The target was a Mor transcription activator domain-containing protein from Bacillota.

Target sequence: MSKNERALNKLKSLVDADVYIKLLVMFAGETIYFPAAGSPKDKQERNRAIQQEYYSGASVPDLMELYGLSESQIRRIIAKVG

Starting antibody Fv, with heavy (HC) and light (LC) chains each numbered sequentially: VH: QVQLQESGPGLVAPSQSLSITCTVSGFSLTDYMVNWVRQPPGKGLEWLGMIKDDGTINYNSALKSRLSISKDNSKSQVFLKMNSLHTDDTARYYCARNYKTGMKYWGQGTTLTVSS VL: DIVLTQSPASLSASVGETVTITCRASGNVGNNLAWYQQKQGKSPQLLVYYASNLADGVPSRFSGSGSGTQYSLKINSLQPEDFGSYYCQHNGIVEATFGGGTKLEIK

A model of the two together, with the target as the first chain:
């Protein structure tokens, strides 16, 4: 069984059959790369979540605990607005 | 031991102004944000606004023209002021502090009655 | 501006039953949704934050779930102390919003 067939079987097991068929049609002939955990995209998504939570009222001390980051790291992340 | 306690006038006439004080202990207002929430008798919860750690404020847009929130970090007090009171402003008024993305710590609330 | 619609507005159930309360948002709230319990004459109490995280001290018979615009609070094996009102709440960037509430009464 190929690496691609194993990946498709995982995806098939995670979604309803109708959704799986729609995905096959929608992405026919395309290649999708799922990056490893801890990648730059994972850090971008983490930082976006931290920003959203701060602007929604989460405190800096709570964000430090939740994400395992220092105060200076949290403050740097929430200072990047645009 | 995080604590919040509201104090206010109890009874106010229509068209006058409200001032409610939230006194906090067990945390610093320079570290945490505080919300104001009200509840008319027999009705649901209504968010009024939030003052942030840095002193900036988000307001309920429907009430913003009548609301003013401020704080004194050194006295551990947050203030809610509301002008041009209506009988519809009769409610229990709460202050609440966030824990992560939820309001975990609430005061007991103080009742405001707007009546002639 | 996000509107939260809770259903049902009220429901009656017996001790030991399992109930589900739903909260529908007018737009994607990104799991930034909390649930509160309020007993008559008391301040609200946080049950769930960020859609599915149980607040400290809340019994495991409570669970939150959902994503996007559809969220649910499930209470397994109702106890006498669970009767009261329940509210969902979203914290937006500029403005927070409560749902209209669900009153849970003993049958």
């Amino acid at each position: 069984m190929s690496k691609n067939e194993r990946a498709l079987n995982k995806l098939k097991s995670l979604v309803d059959a109708d959704v799986y068929i729609k995905l096959l049609v929608m992405f026919a002939g395309e290649t999708i790369y799922f990056p490893a955990a801890g990648s730059p995209k994972d850090k971008q998504e983490r930082n976006r979540a931290i920003q959203q939570e701060y602007y929604s009222g989460a405190s800096v001390p709570d964000l430090m605990e939740l994400y395992g980051l220092s105060e200076s790291q949290i403050r740097r992340i929430i200072a990047k607005v645009g | 031991q995080v604590q919040l306690q509201e104090s206010g006038p109890g009874l106010v006439a229509p068209s006058q102004s409200l001032s409610i004080t939230c006194t906090v202990s067990g945390f610093s207002l320079t570290d945490y944000m505080v919300n104001w929430v009200r509840q008319p008798p027999g009705k649901g919860l209504e968010w009024l606004g939030m003052i942030k750690d840095d002193g900036t404020i988000n307001y309920n847009s429907a009430l913003k023209s009548r609301l003013s929130i401020s704080k004194d970090n050194s006295k551990s007090q947050v203030f809610l002021k509301m002008n041009s009171l209506h009988t519809d402003d009769t409610a229990r008024y709460y202050c609440a502090r966030n824990y992560k993305t939820g309001m975990k710590y609430w005061g007991q609330g103080t009742t405001l009655t707007v009546s002639s | 501006d996000i509107v939260l619609t809770q259903s049902p507005a009220s429901l009656s159930a017996s001790v030991g039953e399992t109930v589900t309360i739903t909260c529908r948002a007018s737009g994607n709230v990104g799991n930034n949704l909390a649930w509160y319990q309020q007993k008559q004459g008391k301040s609200p109490q946080l049950l769930v934050y960020y859609a599915s995280n149980l607040a400290d001290g809340v019994p495991s018979r409570f669970s939150g779930s959902g994503s996007g615009t559809q969220y649910s609070l499930k209470i397994n094996s109702l106890q006498p102390e669970d009767f009261g009102s329940y509210y969902c709440q979203h914290n937006g960037i500029v403005e927070a919003t409560f749902g209209g509430g669900t009153k849970l009464e003993i049958k």

All structures and effects on binding described here were predicted by computation, and none was measured.

The first step was HC D54E in CDR-H2, where Asp54 only grazed the target's Tyr54. Predicted binding was essentially unchanged, and the starting design remained the running best. Glu54 brushed the same tyrosine just as lightly, so a longer side chain with the same charge apparently found nothing more to hold.

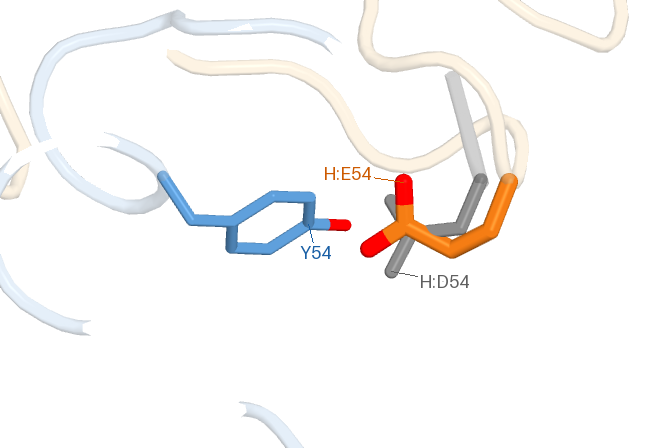
HC D54E beside target Tyr54, with the old side chain in gray, the new one in orange and the target in blue. Only one of the repeated predictions is pictured each time, with dashes for its possible hydrogen bonds; the text follows the consensus of the predictions, so the two can differ.

The next step paired HC K100R in CDR-H3 with LC N91S in CDR-L3. HC Lys100 had rested against target Asp62 and LC Asn91 against target Ser56, each also hydrogen bonding to its partner through the backbone. Together the replacements were predicted to strengthen binding, and both entered the running best. Arg100 formed a salt bridge with target Glu53 and lay against target Leu66, while HC Tyr32 gained a hydrogen bond to Asp62. Ser91 kept the asparagine's contacts with a smaller side chain. The new salt bridge was a conspicuous difference, but this step could not show which replacement mattered.

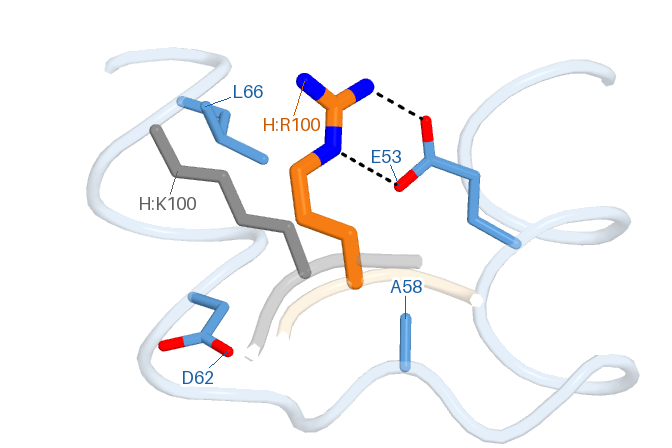
HC K100R with target Glu53, Ala58, Asp62 and Leu66.

HC K52F replaced a CDR-H2 lysine that had no lasting contact with the target. This was predicted to strengthen binding and was carried forward. Phe52 settled against target Tyr54 and Tyr55, and HC Met33 extended its contacts to target Ala58 and Ser59, although HC Tyr32 lost its hydrogen bond to Asp62. A flat, nonpolar ring probably suited the two helical tyrosines better than a flexible, charged chain.

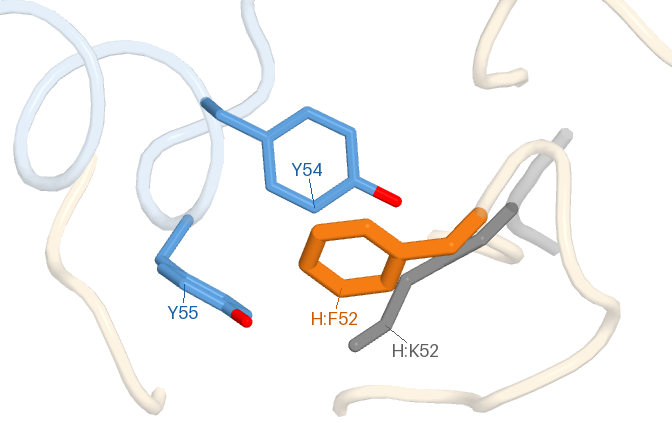
HC K52F with target Tyr54 and Tyr55.

HC D54V put a small, branched hydrophobic residue in place of the aspartate that skimmed target Tyr54. The model predicted stronger binding, and Val54 joined the running best. It made only glancing contact with target Tyr54 and Arg75, which did little to explain the gain. Shedding a negative charge at the edge of the interface may have helped, consistent with glutamate having offered no advantage.

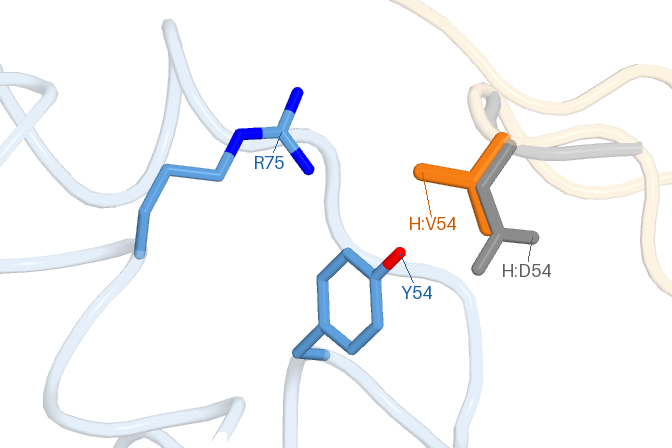
HC D54V with target Tyr54 and Arg75, the old binder laid onto the new pose.

Next door in CDR-H2, HC D53N exchanged an acid for its neutral amide. In the running best, Asp53 lay against target Tyr54, hydrogen bonded to it and formed a salt bridge with target Arg75. The replacement was predicted to weaken binding greatly and was dropped. The variant could not be placed on the target with confidence, so its contacts were unknown. Since asparagine has nearly the same shape as aspartate, the likely loss was the carboxylate, which can both pair with arginine and accept a strong hydrogen bond.

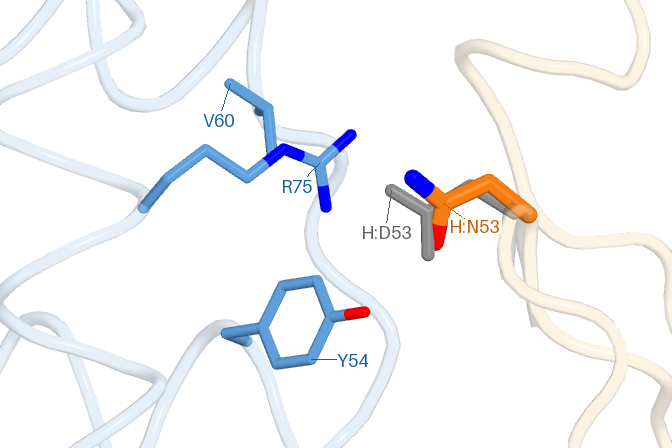
HC D53N with target Tyr54, Val60 and Arg75, the variant laid onto the earlier design's pose.

HC D53K reversed the charge of the same aspartate, the partner of target Tyr54 and Arg75. Predicted binding weakened sharply, and Asp53 stayed. Again no reliable complex emerged. Lysine would forfeit the salt bridge and bring a positive charge close to Arg75, further suggesting that this site needed an acid.

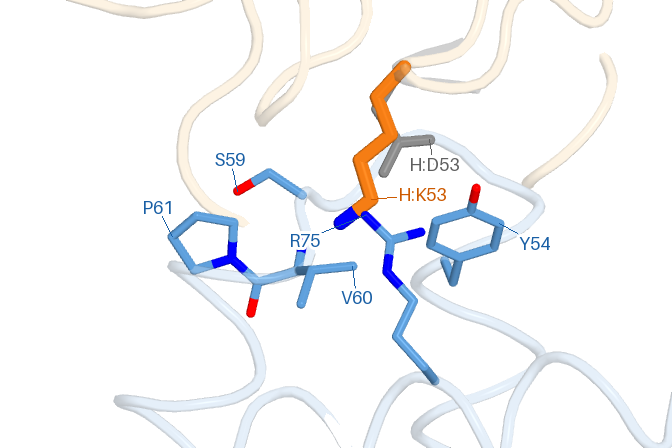
HC D53K with target Tyr54, Ser59, Val60, Pro61 and Arg75, the variant laid onto the earlier design's pose.

HC F52L and LC S91G were tried together. Phe52 had been lying against target Tyr54 and Tyr55, and Ser91 against target Ser56, with a backbone hydrogen bond to it. The pair was predicted to weaken binding severely, and neither was kept. Leu52 held no steady contact and Gly91 scarcely reached Ser56. HC Asp53 lost its hydrogen bond to target Tyr54, and HC Met33 and Met50 left target Ala58 and Gly57, respectively. New contacts from HC Tyr32 to target Asp62 and from LC Asn32 to Ser56 evidently did not compensate. Both replacements removed packing, so the blame could not be assigned to one.

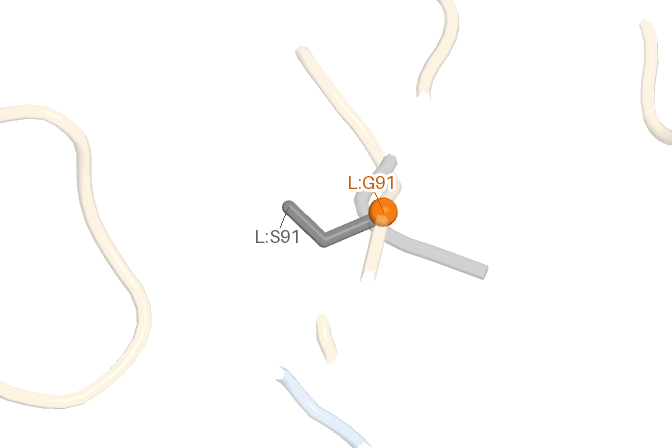
LC S91G, with the old binder laid onto the new pose and no target residue close enough to be drawn.

HC M50Y, in CDR-H2, replaced a methionine that sat against Gly57 in the target's loop between two helices. A large weakening of binding was predicted, so Met50 was retained. The model found no dependable pose for the variant. Glycine lets a partner come very close to the backbone, and a rigid tyrosine ring may not have fitted where a flexible methionine did.

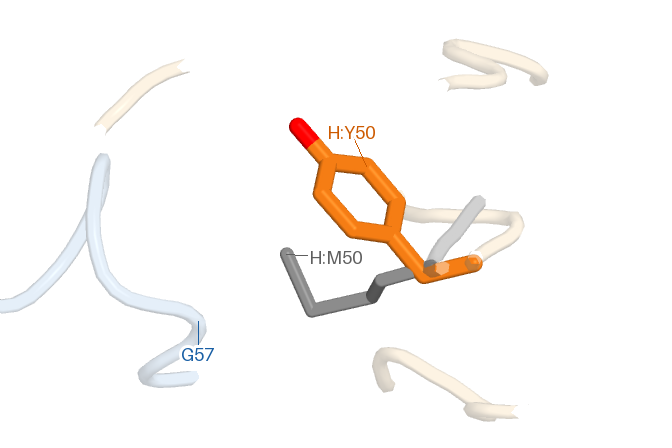
HC M50Y with target Gly57.

HC F52S traded the ring that lay on target Tyr54 and Tyr55 for a small polar side chain. It was predicted to weaken binding, and the running best stood. Ser52 made no persistent contact and the binder shifted. HC Arg100 now packed against target Glu53, but HC Met33 came away from target Tyr54 and Ala58, and HC Met50 from Gly57. The phenylalanine therefore seemed to help seat its neighbors as well as supplying contacts of its own.

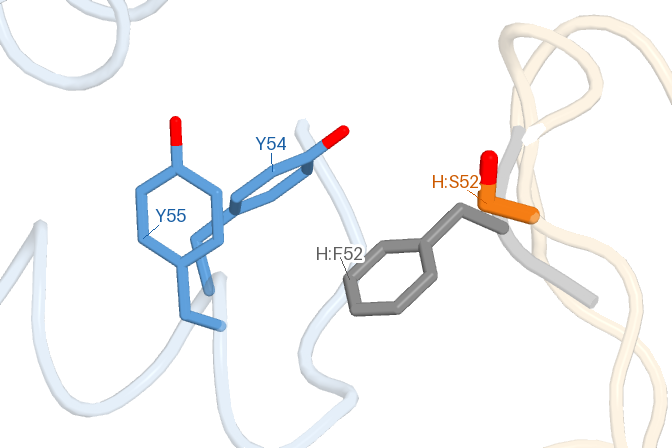
HC F52S with target Tyr54 and Tyr55.

HC F52W offered those two target tyrosines a larger aromatic partner than Phe52. Binding was predicted to be much weaker, and tryptophan was not adopted. Trp52 still touched both, but the pose moved, and the two HC methionines lost the same contacts as with serine. HC Tyr32, Asn98 and Arg100 gained contacts with target Asp62, Gly57 and Glu53, respectively, without rescuing the design. The bulkier indole probably pushed the binder out of its close fit, suggesting that size mattered here along with aromatic character.

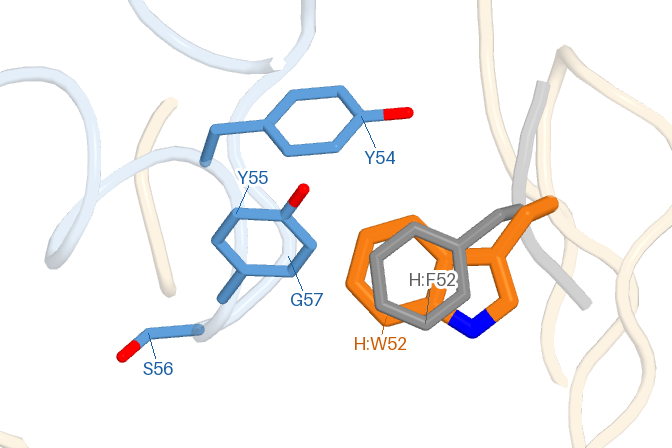
HC F52W with target Tyr54, Tyr55, Ser56 and Gly57.

In CDR-H3, HC Y99N replaced a tyrosine that leaned on target Asp62. This step was predicted to weaken binding and was set aside. Asn99 only brushed target Ser59 and Asp62. HC Asn98 and Arg100 picked up packing against target Gly57 and Asp62, respectively, while LC Ser91 lost its packing against Ser56. The short amide likely could not cover the surface that the ring had.

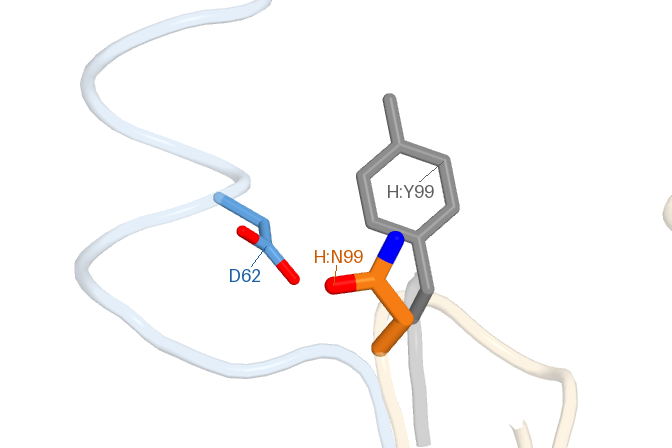
HC Y99N with target Asp62.

Another step combined HC D53N with LC I93L in CDR-L3. Asp53 had engaged target Tyr54 and Arg75, and Ile93 had rested on target Tyr55. The combination was predicted to weaken binding greatly, leaving the running best as it was. No trustworthy pose was obtained. D53N had done the same alone, so the result showed little about Leu93 except that it did not make up for the missing acid.

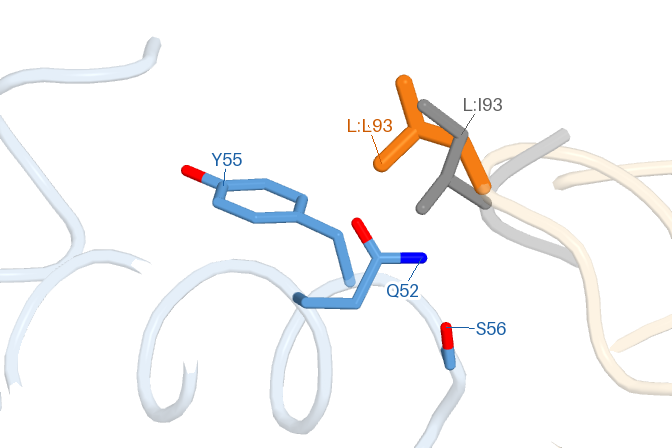
LC I93L with target Gln52, Tyr55 and Ser56, the variant laid onto the earlier design's pose.

HC Y99G came with LC S91K, altering the tyrosine on target Asp62 and the serine that packed and hydrogen bonded against target Ser56. Weaker binding was predicted, and both were discarded. In a shifted pose, Gly99 made only faint contact with target Gly57, Ala58, Ser59 and Asp62. Lys91 hardly touched Ser56, and HC Thr101 lost contact with that serine. Removing the ring and putting a long, charged side chain beside Ser56 could each have contributed.

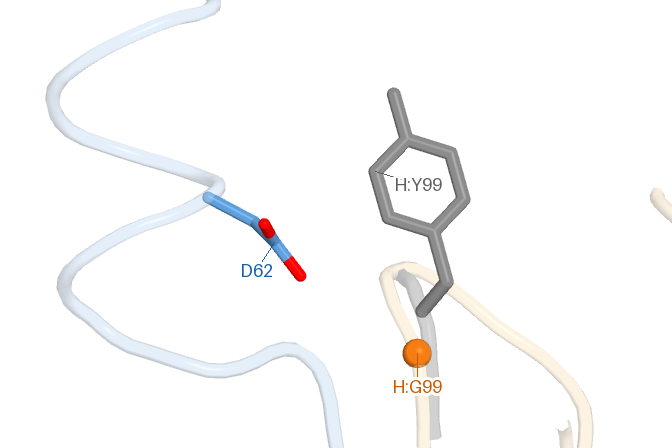
HC Y99G with target Asp62.

HC R100K restored the original lysine. In the running best, Arg100 had a salt bridge with target Glu53, a backbone hydrogen bond to Asp62 and contact with Leu66. The reversal left predicted binding about the same, and Arg100 stayed. Lys100 lacked the salt bridge but kept the hydrogen bond and lay against both Asp62 and Leu66. The bridge thus appeared dispensable. This hinted that LC N91S had contributed to the earlier joint gain, though the surrounding design had changed since then.

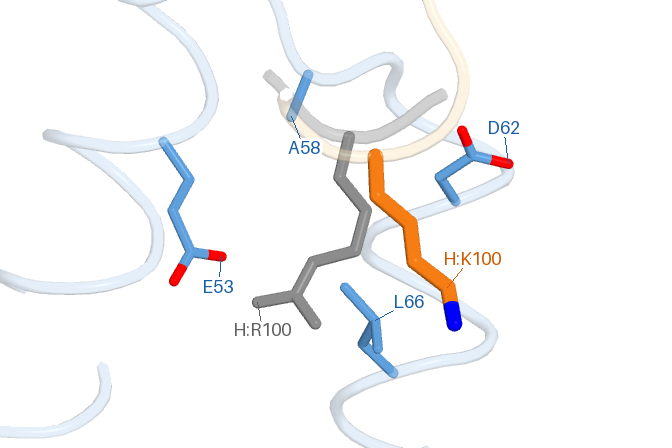
HC R100K with target Glu53, Ala58, Asp62 and Leu66.

HC Y32D, in CDR-H1, put an acid in place of a tyrosine that covered target Ser59 and Pro61. The replacement was predicted to weaken binding and was not carried forward. Asp32 stayed against Ser59 and hydrogen bonded to it, but lost Pro61. Aromatic rings pack well on proline, and the new bond probably did not repay that loss. A negative charge near target Asp62 may have added to the cost.

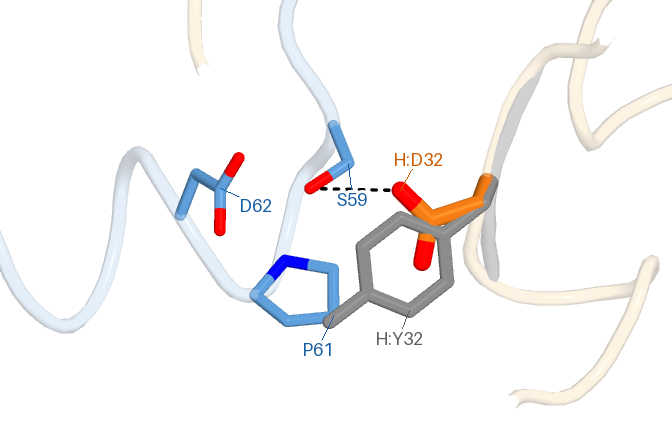
HC Y32D with target Ser59, Pro61 and Asp62.

HC M33Q changed the adjacent methionine, which spread across target Tyr54, Gly57, Ala58 and Ser59. There was no appreciable change in predicted binding, so the running best kept Met33. Gln33 gave up that packing and instead hydrogen bonded to the backbone of Ala58. With a side chain of similar length, the polar contact seemed a roughly even trade for the nonpolar ones.

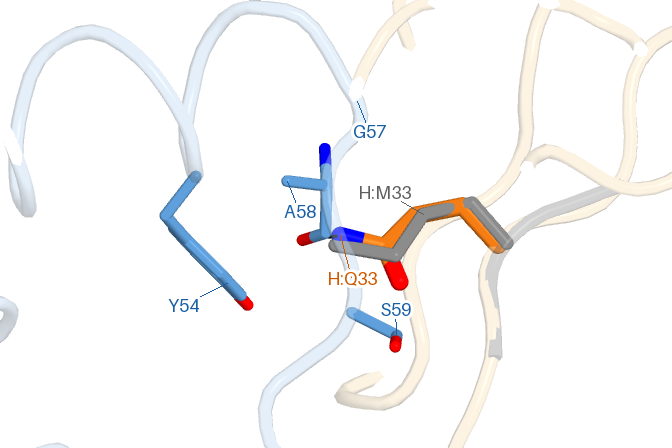
HC M33Q with target Tyr54, Gly57, Ala58 and Ser59.

HC Y32F removed just the hydroxyl from the ring lying on target Ser59 and Pro61. Binding was predicted to hold about level, and Tyr32 remained. Phe32 touched the same residues. Taken with the aspartate result, this suggested that the ring did the useful work.

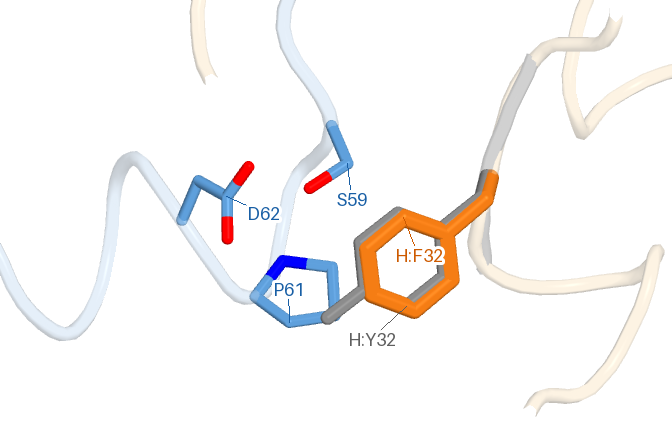
HC Y32F with target Ser59, Pro61 and Asp62, the old binder laid onto the new pose.

The best design overall carried HC K52F, D54V and K100R together with LC N91S. Its interface was modelled with confidence, and it was predicted to bind far more strongly than the starting Fv.

Final sequence: VH: QVQLQESGPGLVAPSQSLSITCTVSGFSLTDYMVNWVRQPPGKGLEWLGMIFDVGTINYNSALKSRLSISKDNSKSQVFLKMNSLHTDDTARYYCARNYRTGMKYWGQGTTLTVSS VL: DIVLTQSPASLSASVGETVTITCRASGNVGNNLAWYQQKQGKSPQLLVYYASNLADGVPSRFSGSGSGTQYSLKINSLQPEDFGSYYCQHSGIVEATFGGGTKLEIK

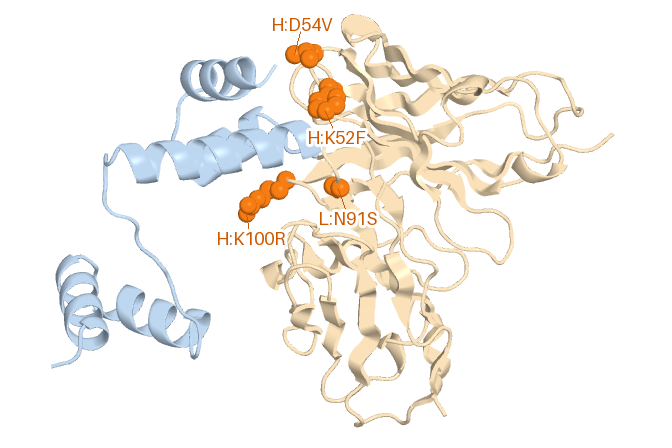
The whole final complex, with the target in pale blue, the binder in pale orange and the side chains that differ from the start as orange spheres.

The predictions favored a binder that fitted closely around the target's helix-loop-helix stretch from Glu53 to Asp62 and also reached Arg75. The clearest preferences lay in CDR-H2: aspartate at HC 53 to engage target Tyr54 and Arg75, phenylalanine at HC 52 against Tyr54 and Tyr55, and flexible methionine at HC 50 against Gly57. Valine was favored over an acid at HC 54. Elsewhere they favored an aromatic ring at HC 32 over target Ser59 and Pro61, and tyrosine at HC 99 against Asp62. Serine at LC 91 appeared to suit target Ser56, though it was never changed alone. HC 100 accepted arginine or lysine, and HC 33 methionine or glutamine. The changes to avoid, by these predictions, were neutralizing or reversing the charge at HC 53, a bulky ring at HC 50, a much smaller or larger side chain at HC 52, and short polar residues in place of the rings at HC 32 and 99.